Editing a nanobody against an Agathobaculum helix-turn-helix protein

The starting design was a 116-residue nanobody (VHH), modelled with all three CDRs set against helices and adjoining loops of its target, a helix-turn-helix domain-containing protein from Agathobaculum. All structures and binding effects described here were computed, and none was measured.

Target sequence: MKTIKKYREARGIKQVDLAAQFGVAQPTVVKWESEGGYPPSRVMPDLAAFLGCTIDDLYADEPEKEVS

Starting design: QLQLVESGGGLVQAGGSMRLSCAASGTIRINAMGWHRQAPGKQRELVAKIIMKLKTYDDSVKGRFTISRDNTKNTVYLQMNSLKVEDTAVYYCAAETYGYTPKTYWGQGTQVTVSS

Backbone model:
Amino acid sequence: MKTIKKYREARGIKQVDLAAQFGVAQPTVVKWESEGGYPPSRVMPDLAAFLGCTIDDLYADEPEKEVS
Amino acid sequence: QLQLVESGGGLVQAGGSMRLSCAASGTIRINAMGWHRQAPGKQRELVAKIIMKLKTYDDSVKGRFTISRDNTKNTVYLQMNSLKVEDTAVYYCAAETYGYTPKTYWGQGTQVTVSS
């Protein structure tokens, strides 16, 4: 999900800090941010909240547009 | 709207402790909260910021200051220990909104004065 990287970078959050927040290794975050990568579905609500966006924002196909 | 109200500032002797509080009210969803400070003749600078479990501190306050947040009260706290005269400043609460381009809202500031 490239949108994870989009929102993470917009907040100035490092991959290691995102990994620590969810108790995972940094390579796991790299996979989540990759094309066709997905975090576990149970993580999605807290991930959206951490990044300051909605679950729908994370599933958006156009990561450069904001969902209003 | 979003309103931030700081409390807990004042005068304290060097080596002492003080706790700042900032309560947020309004309809805008908040992602991050934090504290900045501005000493006389200086620029406003980040002191501490909290997003869920992620806490970020300026190097000058690490080990002495602790940020925490009570999401049920939408309130952020700054516990300041081992205070130094150079910690004297106006302390501002800050809140960052949701969205790709988050906006920052500021409190009115509270004076913290550390006397030797």

Numbering runs sequentially along each chain and follows no antibody scheme. In CDR1, Asn31 hydrogen-bonded to target Arg11 and to the backbone of target Ala49 and Phe50. In CDR2, Ile51, Met52 and Leu54 gathered around target Phe50, while the backbone of Lys53 and Leu54 bonded to target Gln21. CDR3 met target Arg11 through Pro102 and the backbone of Thr97 and Gly99. Binder Tyr98 rested on target Ala49, Gly52 and Cys53, and binder Tyr100 on target Lys6, Tyr7 and Ala10.

Trial 1. Asn31His + Pro102Val scored above the starting design, and both edits were carried forward. His31 kept the asparagine's hydrogen bonds, added one to the backbone of target Gly52, and gained packing against target Phe50 and Leu51. Val102 lay against target Arg11, as proline had. Elsewhere, binder Leu54 reached target Ile13, while binder Lys53 and Tyr98 lost target Gln21 and Cys53, respectively. The larger histidine ring may have filled its site better, but neither edit was tested alone.

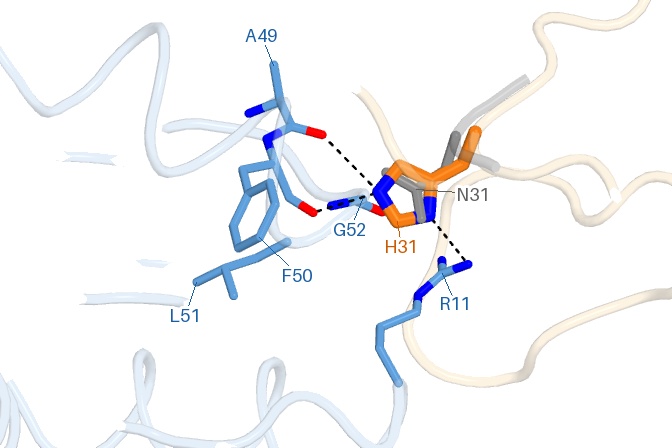
Asn31His beside target Arg11 and Ala49 to Gly52, with the old side chain gray, the new one orange and target residues blue. Each close-up shows one of several predicted models, with close polar atoms joined by dashes; some don't hold up in repeat predictions, and the text doesn't count them.

Trial 2. Ile51Val + Val102Glu was predicted to be harmful relative to the best design so far. Binder Ile51 had touched target Ile13 and Phe50, and Val102 had touched target Arg11. The variant could not be placed reliably, so its contacts were unknown. Removing a methyl group may have loosened the hydrophobic packing, and any attraction between glutamate and the arginine was not enough to save the pair.

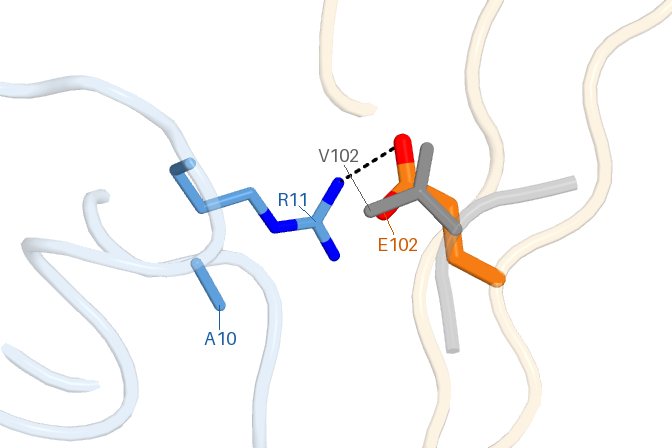
Binder edit Val102Glu, shown with target Ala10 and Arg11.

Trial 3. With Met52His + Tyr98Leu, the modelled interface deteriorated. Binder Met52 had leaned on target Phe50, and Tyr98 on target Ala49 and Gly52, but no dependable arrangement emerged for their replacements. A polar ring may suit the phenylalanine less than flexible methionine does, and leucine lacks a flat face to lay over a glycine.

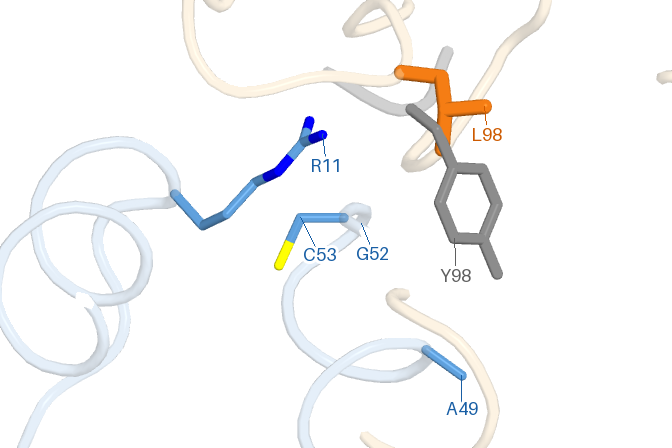
Tyr98Leu near target Arg11, Ala49, Gly52 and Cys53.

Trial 4. Ile51Trp + Tyr98Trp scored far below the best design so far. The model no longer settled on a binding position. Tryptophan may have been too bulky for the space Ile51 occupied against target Ile13 and Phe50, or for the tyrosine's place by target Ala49 and Gly52.

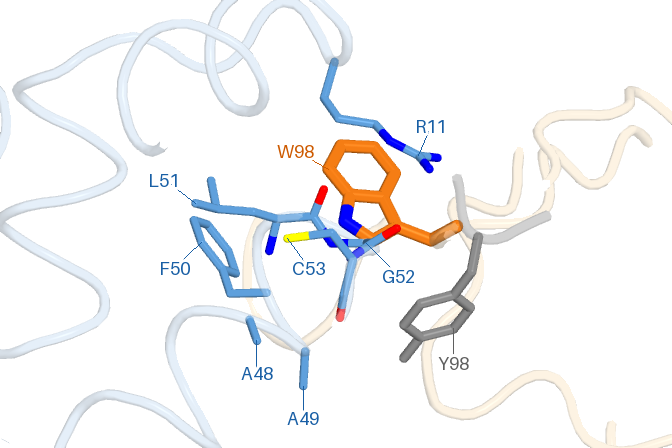
Tyr98Trp laid onto the earlier design's pose, with target Arg11 and Ala48 to Cys53.

Trial 5. Tyr98His + Tyr100Leu was predicted to be harmless but no better, and was not kept. His98 touched target Gly52 and Cys53 in place of Ala49 and Gly52. Leu100 retained target Tyr7, gave up Lys6 and Ala10, and reached Asp57. Binder His31 also lost its hydrogen bonds to target Arg11 and Ala49. Both edited positions seemed to allow some variation, perhaps because new contacts offset those lost.

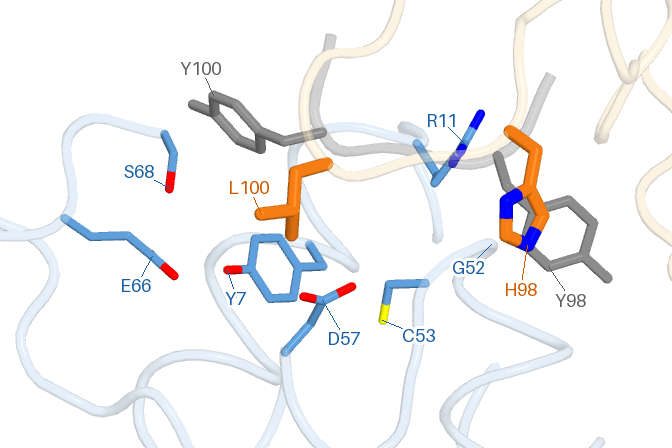
Tyr98His + Tyr100Leu among target residues including Tyr7, Arg11, Gly52, Cys53 and Asp57.

Trial 6. Met52Val + Tyr98Ser was expected to hurt binding badly. Both edits shortened side chains that had rested on the target, one on its Phe50 and the other on its Ala49 and Gly52. Losing buried surface at two neighbouring spots was a plausible cause, although the variant's placement was too uncertain to confirm it.

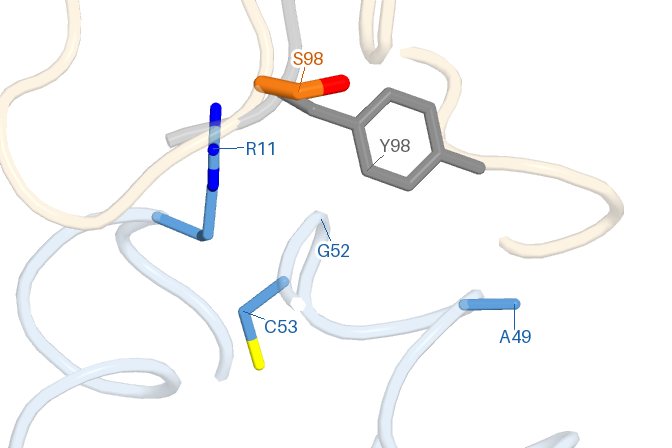
Tyr98Ser with target Arg11, Ala49, Gly52 and Cys53.

Trial 7. His31Thr + Val102Leu scored below the best design so far. His31 had linked target Arg11 to the target backbone at Ala49, Phe50 and Gly52, and Val102 had flanked the same arginine. No trustworthy complex showed what replaced those contacts. Branched threonine or the longer leucine may have fitted poorly around the arginine.

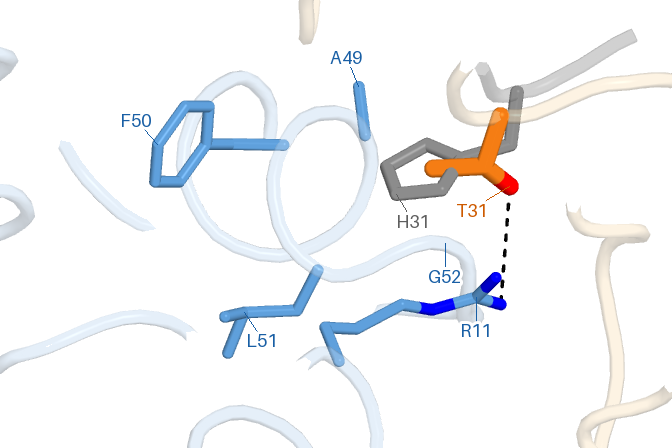
His31Thr next to target Arg11 and Ala49 to Gly52.

Trial 8. Ala32Glu + Val102Pro scored about level with the best design so far, which stayed in place. Binder position 32 made no lasting target contact as either alanine or glutamate. Proline took over the valine's contact with target Arg11, and binder Lys53 regained target Gln21. Undoing the valine at no apparent cost hinted that histidine had mattered more in trial 1, though the added glutamate blurred the comparison.

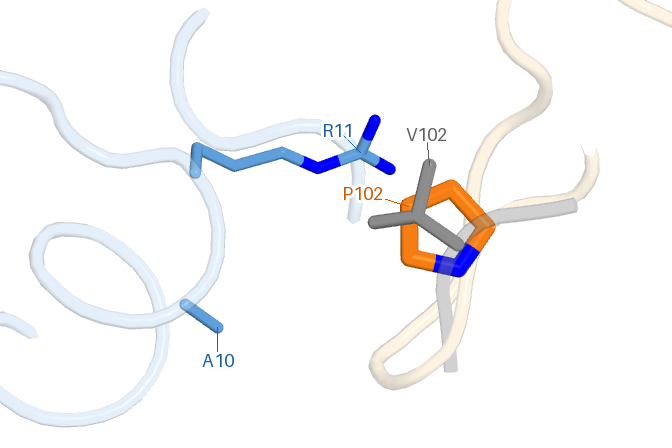
Val102Pro alongside target Ala10 and Arg11.

Trial 9. Leu54Gln + Tyr98Leu was predicted to be very harmful. Binder Leu54 had covered target Ile13, Asp17 and Phe50, a largely hydrophobic patch that polar glutamine would probably suit less well. The ring over target Ala49 and Gly52 was removed too, as in trial 3. Without a reliable structure, the new contacts could not be read.

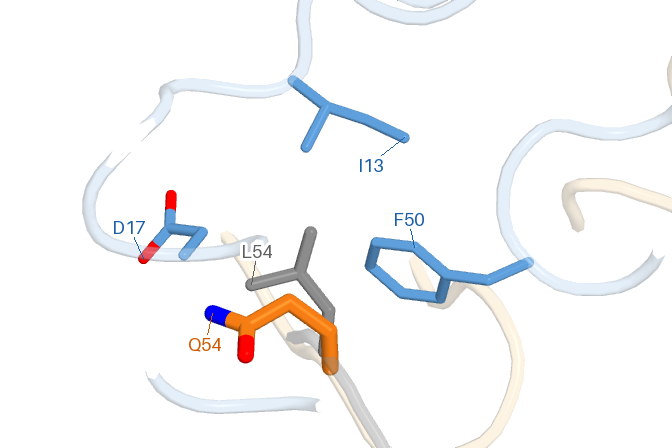
Leu54Gln laid onto the earlier design's pose, with target Ile13, Asp17 and Phe50.

Trial 10. With Lys49Arg + Thr97Gly, the modelled interface improved greatly, and both edits joined the best design so far. Binder Lys49 had only grazed target Arg11, whereas Arg49 hydrogen-bonded to its backbone. Gly97 preserved the threonine's backbone bond to that same residue, and binder Tyr98 regained target Cys53. Arginine's longer reach may have supplied a useful anchor, and glycine may have let CDR3 settle more easily, but their shares could not be separated.

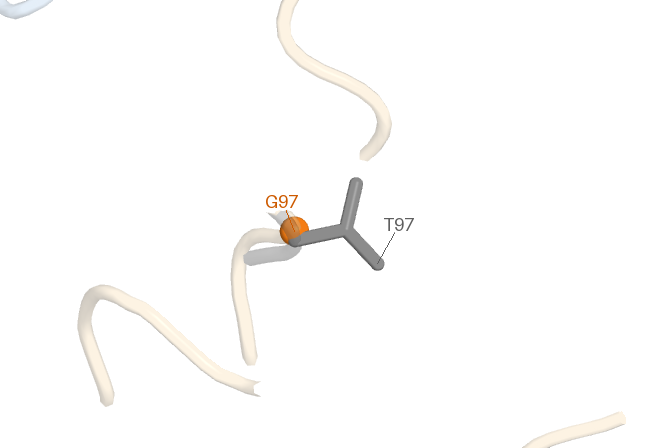
Thr97Gly in the binder, with no target residue near enough to be drawn.

Trial 11. Gly99Tyr + Tyr100Trp scored far below the new best design. The backbone of Gly99 had bonded to target Arg11 and Gly52, while Tyr100 lay along target Lys6, Tyr7 and Ala10. The variant found no convincing placement. Two adjacent enlargements probably crowded a loop that had relied on bringing its backbone close to the target.

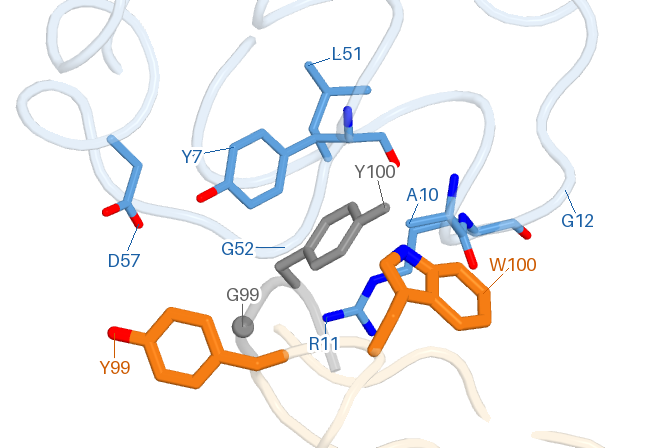
Gly99Tyr + Tyr100Trp laid onto the earlier design's pose, with target residues including Tyr7, Ala10, Arg11 and Gly52.

Trial 12. Tyr98Phe + Gly99Arg made the modelled interface deteriorate sharply. Phe98 stayed on target Gly52 and Cys53 but lacked the hydrogen bond that tyrosine by then made to the backbone of target Ala49. Arg99 kept the backbone bond to target Gly52 and formed a salt bridge with target Asp57, but lost the bond to target Arg11. That arginine also lost contact with binder Val102 and lay close to the like charge of binder Arg49. The disturbance around it appeared to outweigh the new salt bridge.

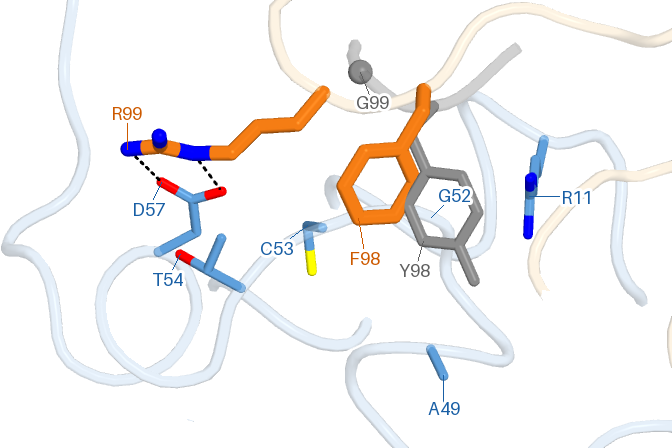
Tyr98Phe + Gly99Arg with target Arg11, Ala49, Gly52, Cys53, Thr54 and Asp57.

Trial 13. His31Ala + Tyr98Phe was predicted to be helpful, and the pair was carried forward. Ala31 gave up all the histidine's hydrogen bonds and only brushed target Arg11 and Gly52. Phe98 packed against target Ala49, Gly52 and Cys53 without the tyrosine's hydrogen bond. Binder Ile51 gained target Arg11 and binder Lys53 recovered target Gln21, while binder Leu54 lost target Ile13. The contacts did not readily explain the gain, though a smaller residue at 31 may have let CDR2 seat better. Since Phe98 was accommodated here, Gly99Arg became the likelier cause of the loss in trial 12.

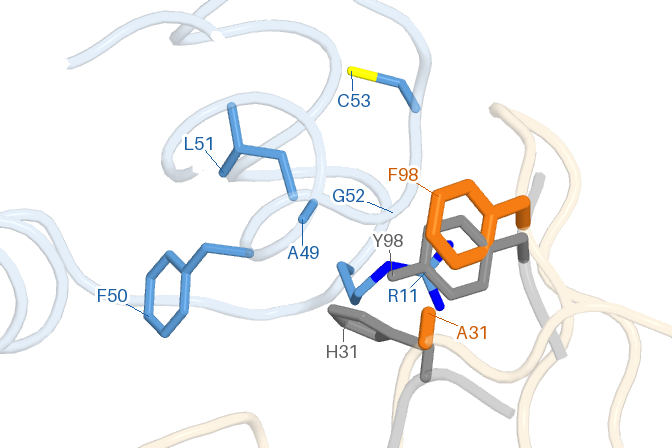
His31Ala + Tyr98Phe beside target Arg11 and Ala49 to Cys53.

Trial 14. Met52Asn + Glu96Gln was expected to hurt severely. In the best design so far, binder Glu96 formed a salt bridge with target Arg11, and binder Met52 rested on target Phe50. Glutamine removed the charge, and asparagine put a short polar group where a hydrophobic one had been. Either could have accounted for the loss, and the complex was too uncertain to tell them apart.

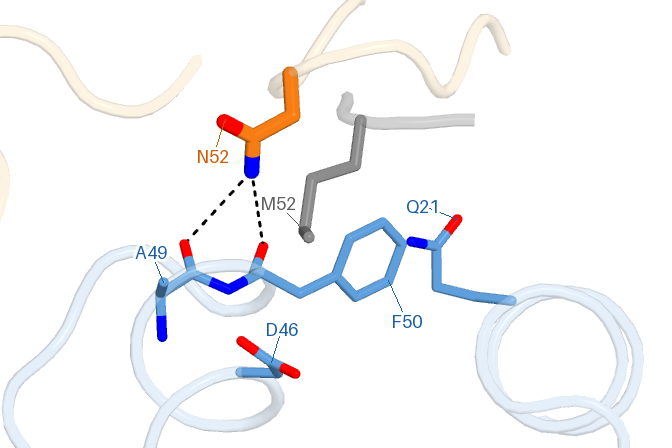
Binder edit Met52Asn with target Gln21, Asp46, Ala49 and Phe50.

Trial 15. Arg49Thr + Leu54Lys scored far below the best design so far. No reliable binding geometry was obtained. Threonine was probably too short to reach the backbone of target Arg11 as arginine had. Lysine might have paired with target Asp17, but it also brought a charge to where leucine had covered target Phe50.

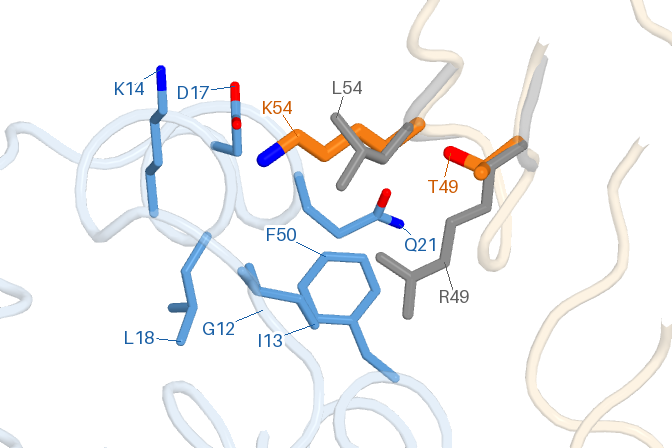
Arg49Thr + Leu54Lys laid onto the earlier design's pose, with target residues including Ile13, Asp17, Gln21 and Phe50.

Trial 16. Under Phe98Leu + Tyr100Val, the modelled interface deteriorated. Leu98 held on to target Gly52 but lost Ala49 and Cys53. Val100 still touched target Lys6, Tyr7 and Ala10, and binder Met52 gained target Gln21. The narrower coverage at 98 suggested that a ring fitted there better, in keeping with trials 3 and 9, although valine may also have buried less surface than tyrosine.

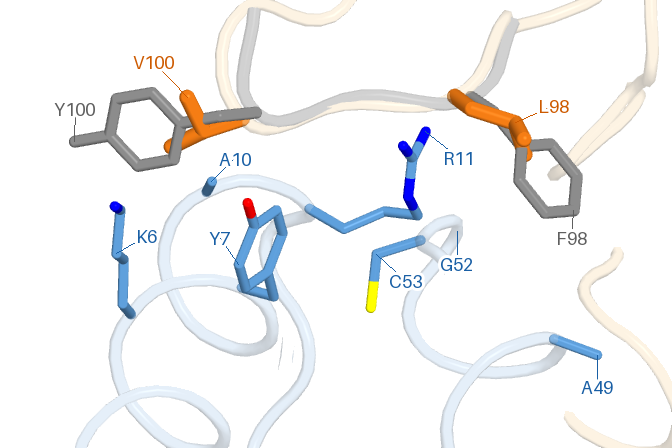
Phe98Leu + Tyr100Val with target Lys6, Tyr7, Ala10, Arg11, Ala49, Gly52 and Cys53.

Trial 17. Arg49Asn + Leu54Phe was predicted to be strongly harmful. The binder's position became uncertain. As in trial 15, a shorter residue replaced the arginine that had bonded to the backbone of target Arg11. Keeping binder position 54 hydrophobic did not rescue the pair, either because the arginine was needed or because a rigid ring fitted poorly against target Asp17 and Phe50.

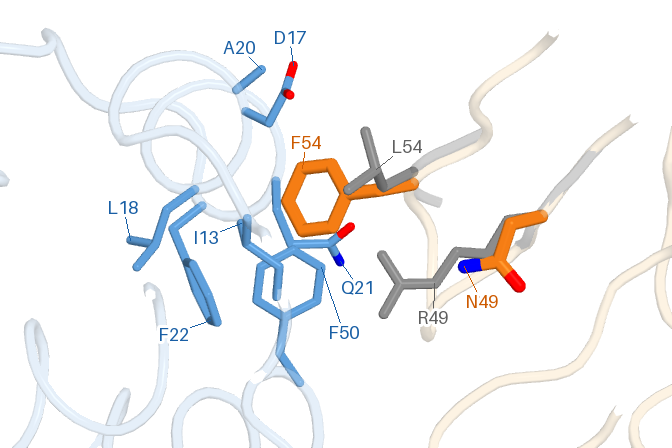
Arg49Asn + Leu54Phe laid onto the earlier design's pose, with target residues including Ile13, Asp17, Gln21, Phe22 and Phe50.

Trial 18. Met52Asn + Gly97Tyr scored far below the best design so far. The model gave no credible arrangement from which to read new contacts. Asparagine again replaced the methionine on target Phe50, and a bulky tyrosine may have disturbed the backbone bond from binder position 97 to target Arg11. Both trials containing Met52Asn fared very badly, but neither isolated it.

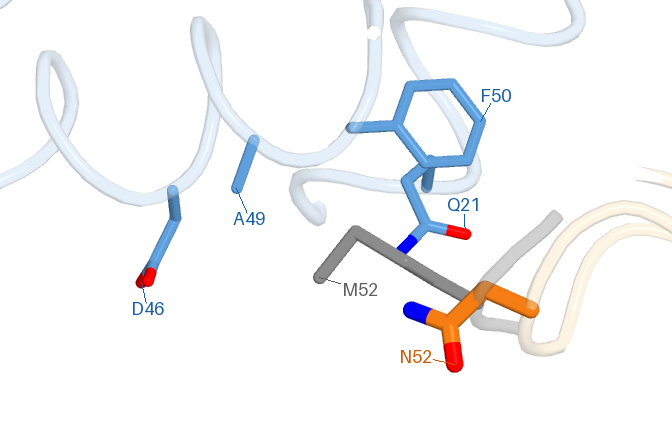
Met52Asn in the binder, near target Gln21, Asp46, Ala49 and Phe50.

Trial 19. Thr101Ser + Val102Pro was expected to hurt and was not kept. Neither residue at binder position 101 touched the target consistently, and Pro102 met target Arg11 as valine had. Binder Met52 even gained target Gln21 and Ala49, and binder Leu54 gained target Ile13. The contacts did not explain the result, particularly as proline had been tolerated in trial 8.

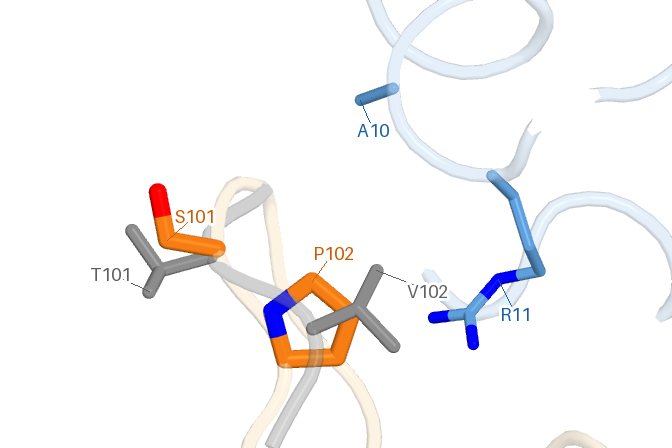
Thr101Ser + Val102Pro beside target Ala10 and Arg11.

The best design overall came from trial 13 and differed from the start by Asn31Ala + Lys49Arg + Thr97Gly + Tyr98Phe + Pro102Val. It scored far above the starting design, and its interface was predicted with confidence.

Final design: QLQLVESGGGLVQAGGSMRLSCAASGTIRIAAMGWHRQAPGKQRELVARIIMKLKTYDDSVKGRFTISRDNTKNTVYLQMNSLKVEDTAVYYCAAEGFGYTVKTYWGQGTQVTVSS

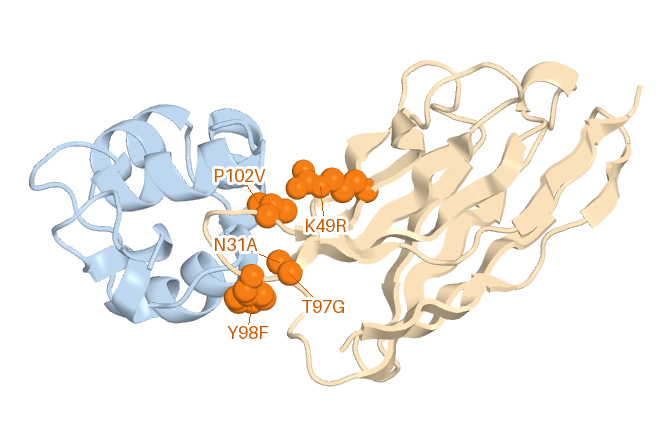
The whole final complex, with the target pale blue, the binder pale orange and the side chains that differ from the start as orange spheres.

The predictions favored a binder that surrounded target Arg11. In the best design, Glu96 paired with its charge, Arg49 bonded to its backbone, Ile51 and Val102 packed against it, and Gly97 and Gly99 offered backbone hydrogen bonds. They also favored medium-sized hydrophobic side chains at binder positions 51, 52 and 54 around target Phe50, with the CDR2 backbone meeting target Gln21. A modest ring at binder position 98, phenylalanine in the best design, suited target Ala49, Gly52 and Cys53. Binder Tyr100 covered target Lys6, Tyr7 and Ala10, though leucine was tolerated in one pairing, and binder position 31 could be as small as alanine.

Because every edit came in a pair, the warnings for single positions remained inferences. The predictions went against variants that put large side chains at binder positions 97 or 99, shortened Arg49, neutralized Glu96, resized the hydrophobic CDR2 residues or made them polar, or removed the ring at 98. They also did not favor gaining a salt bridge elsewhere at the expense of the fit around target Arg11.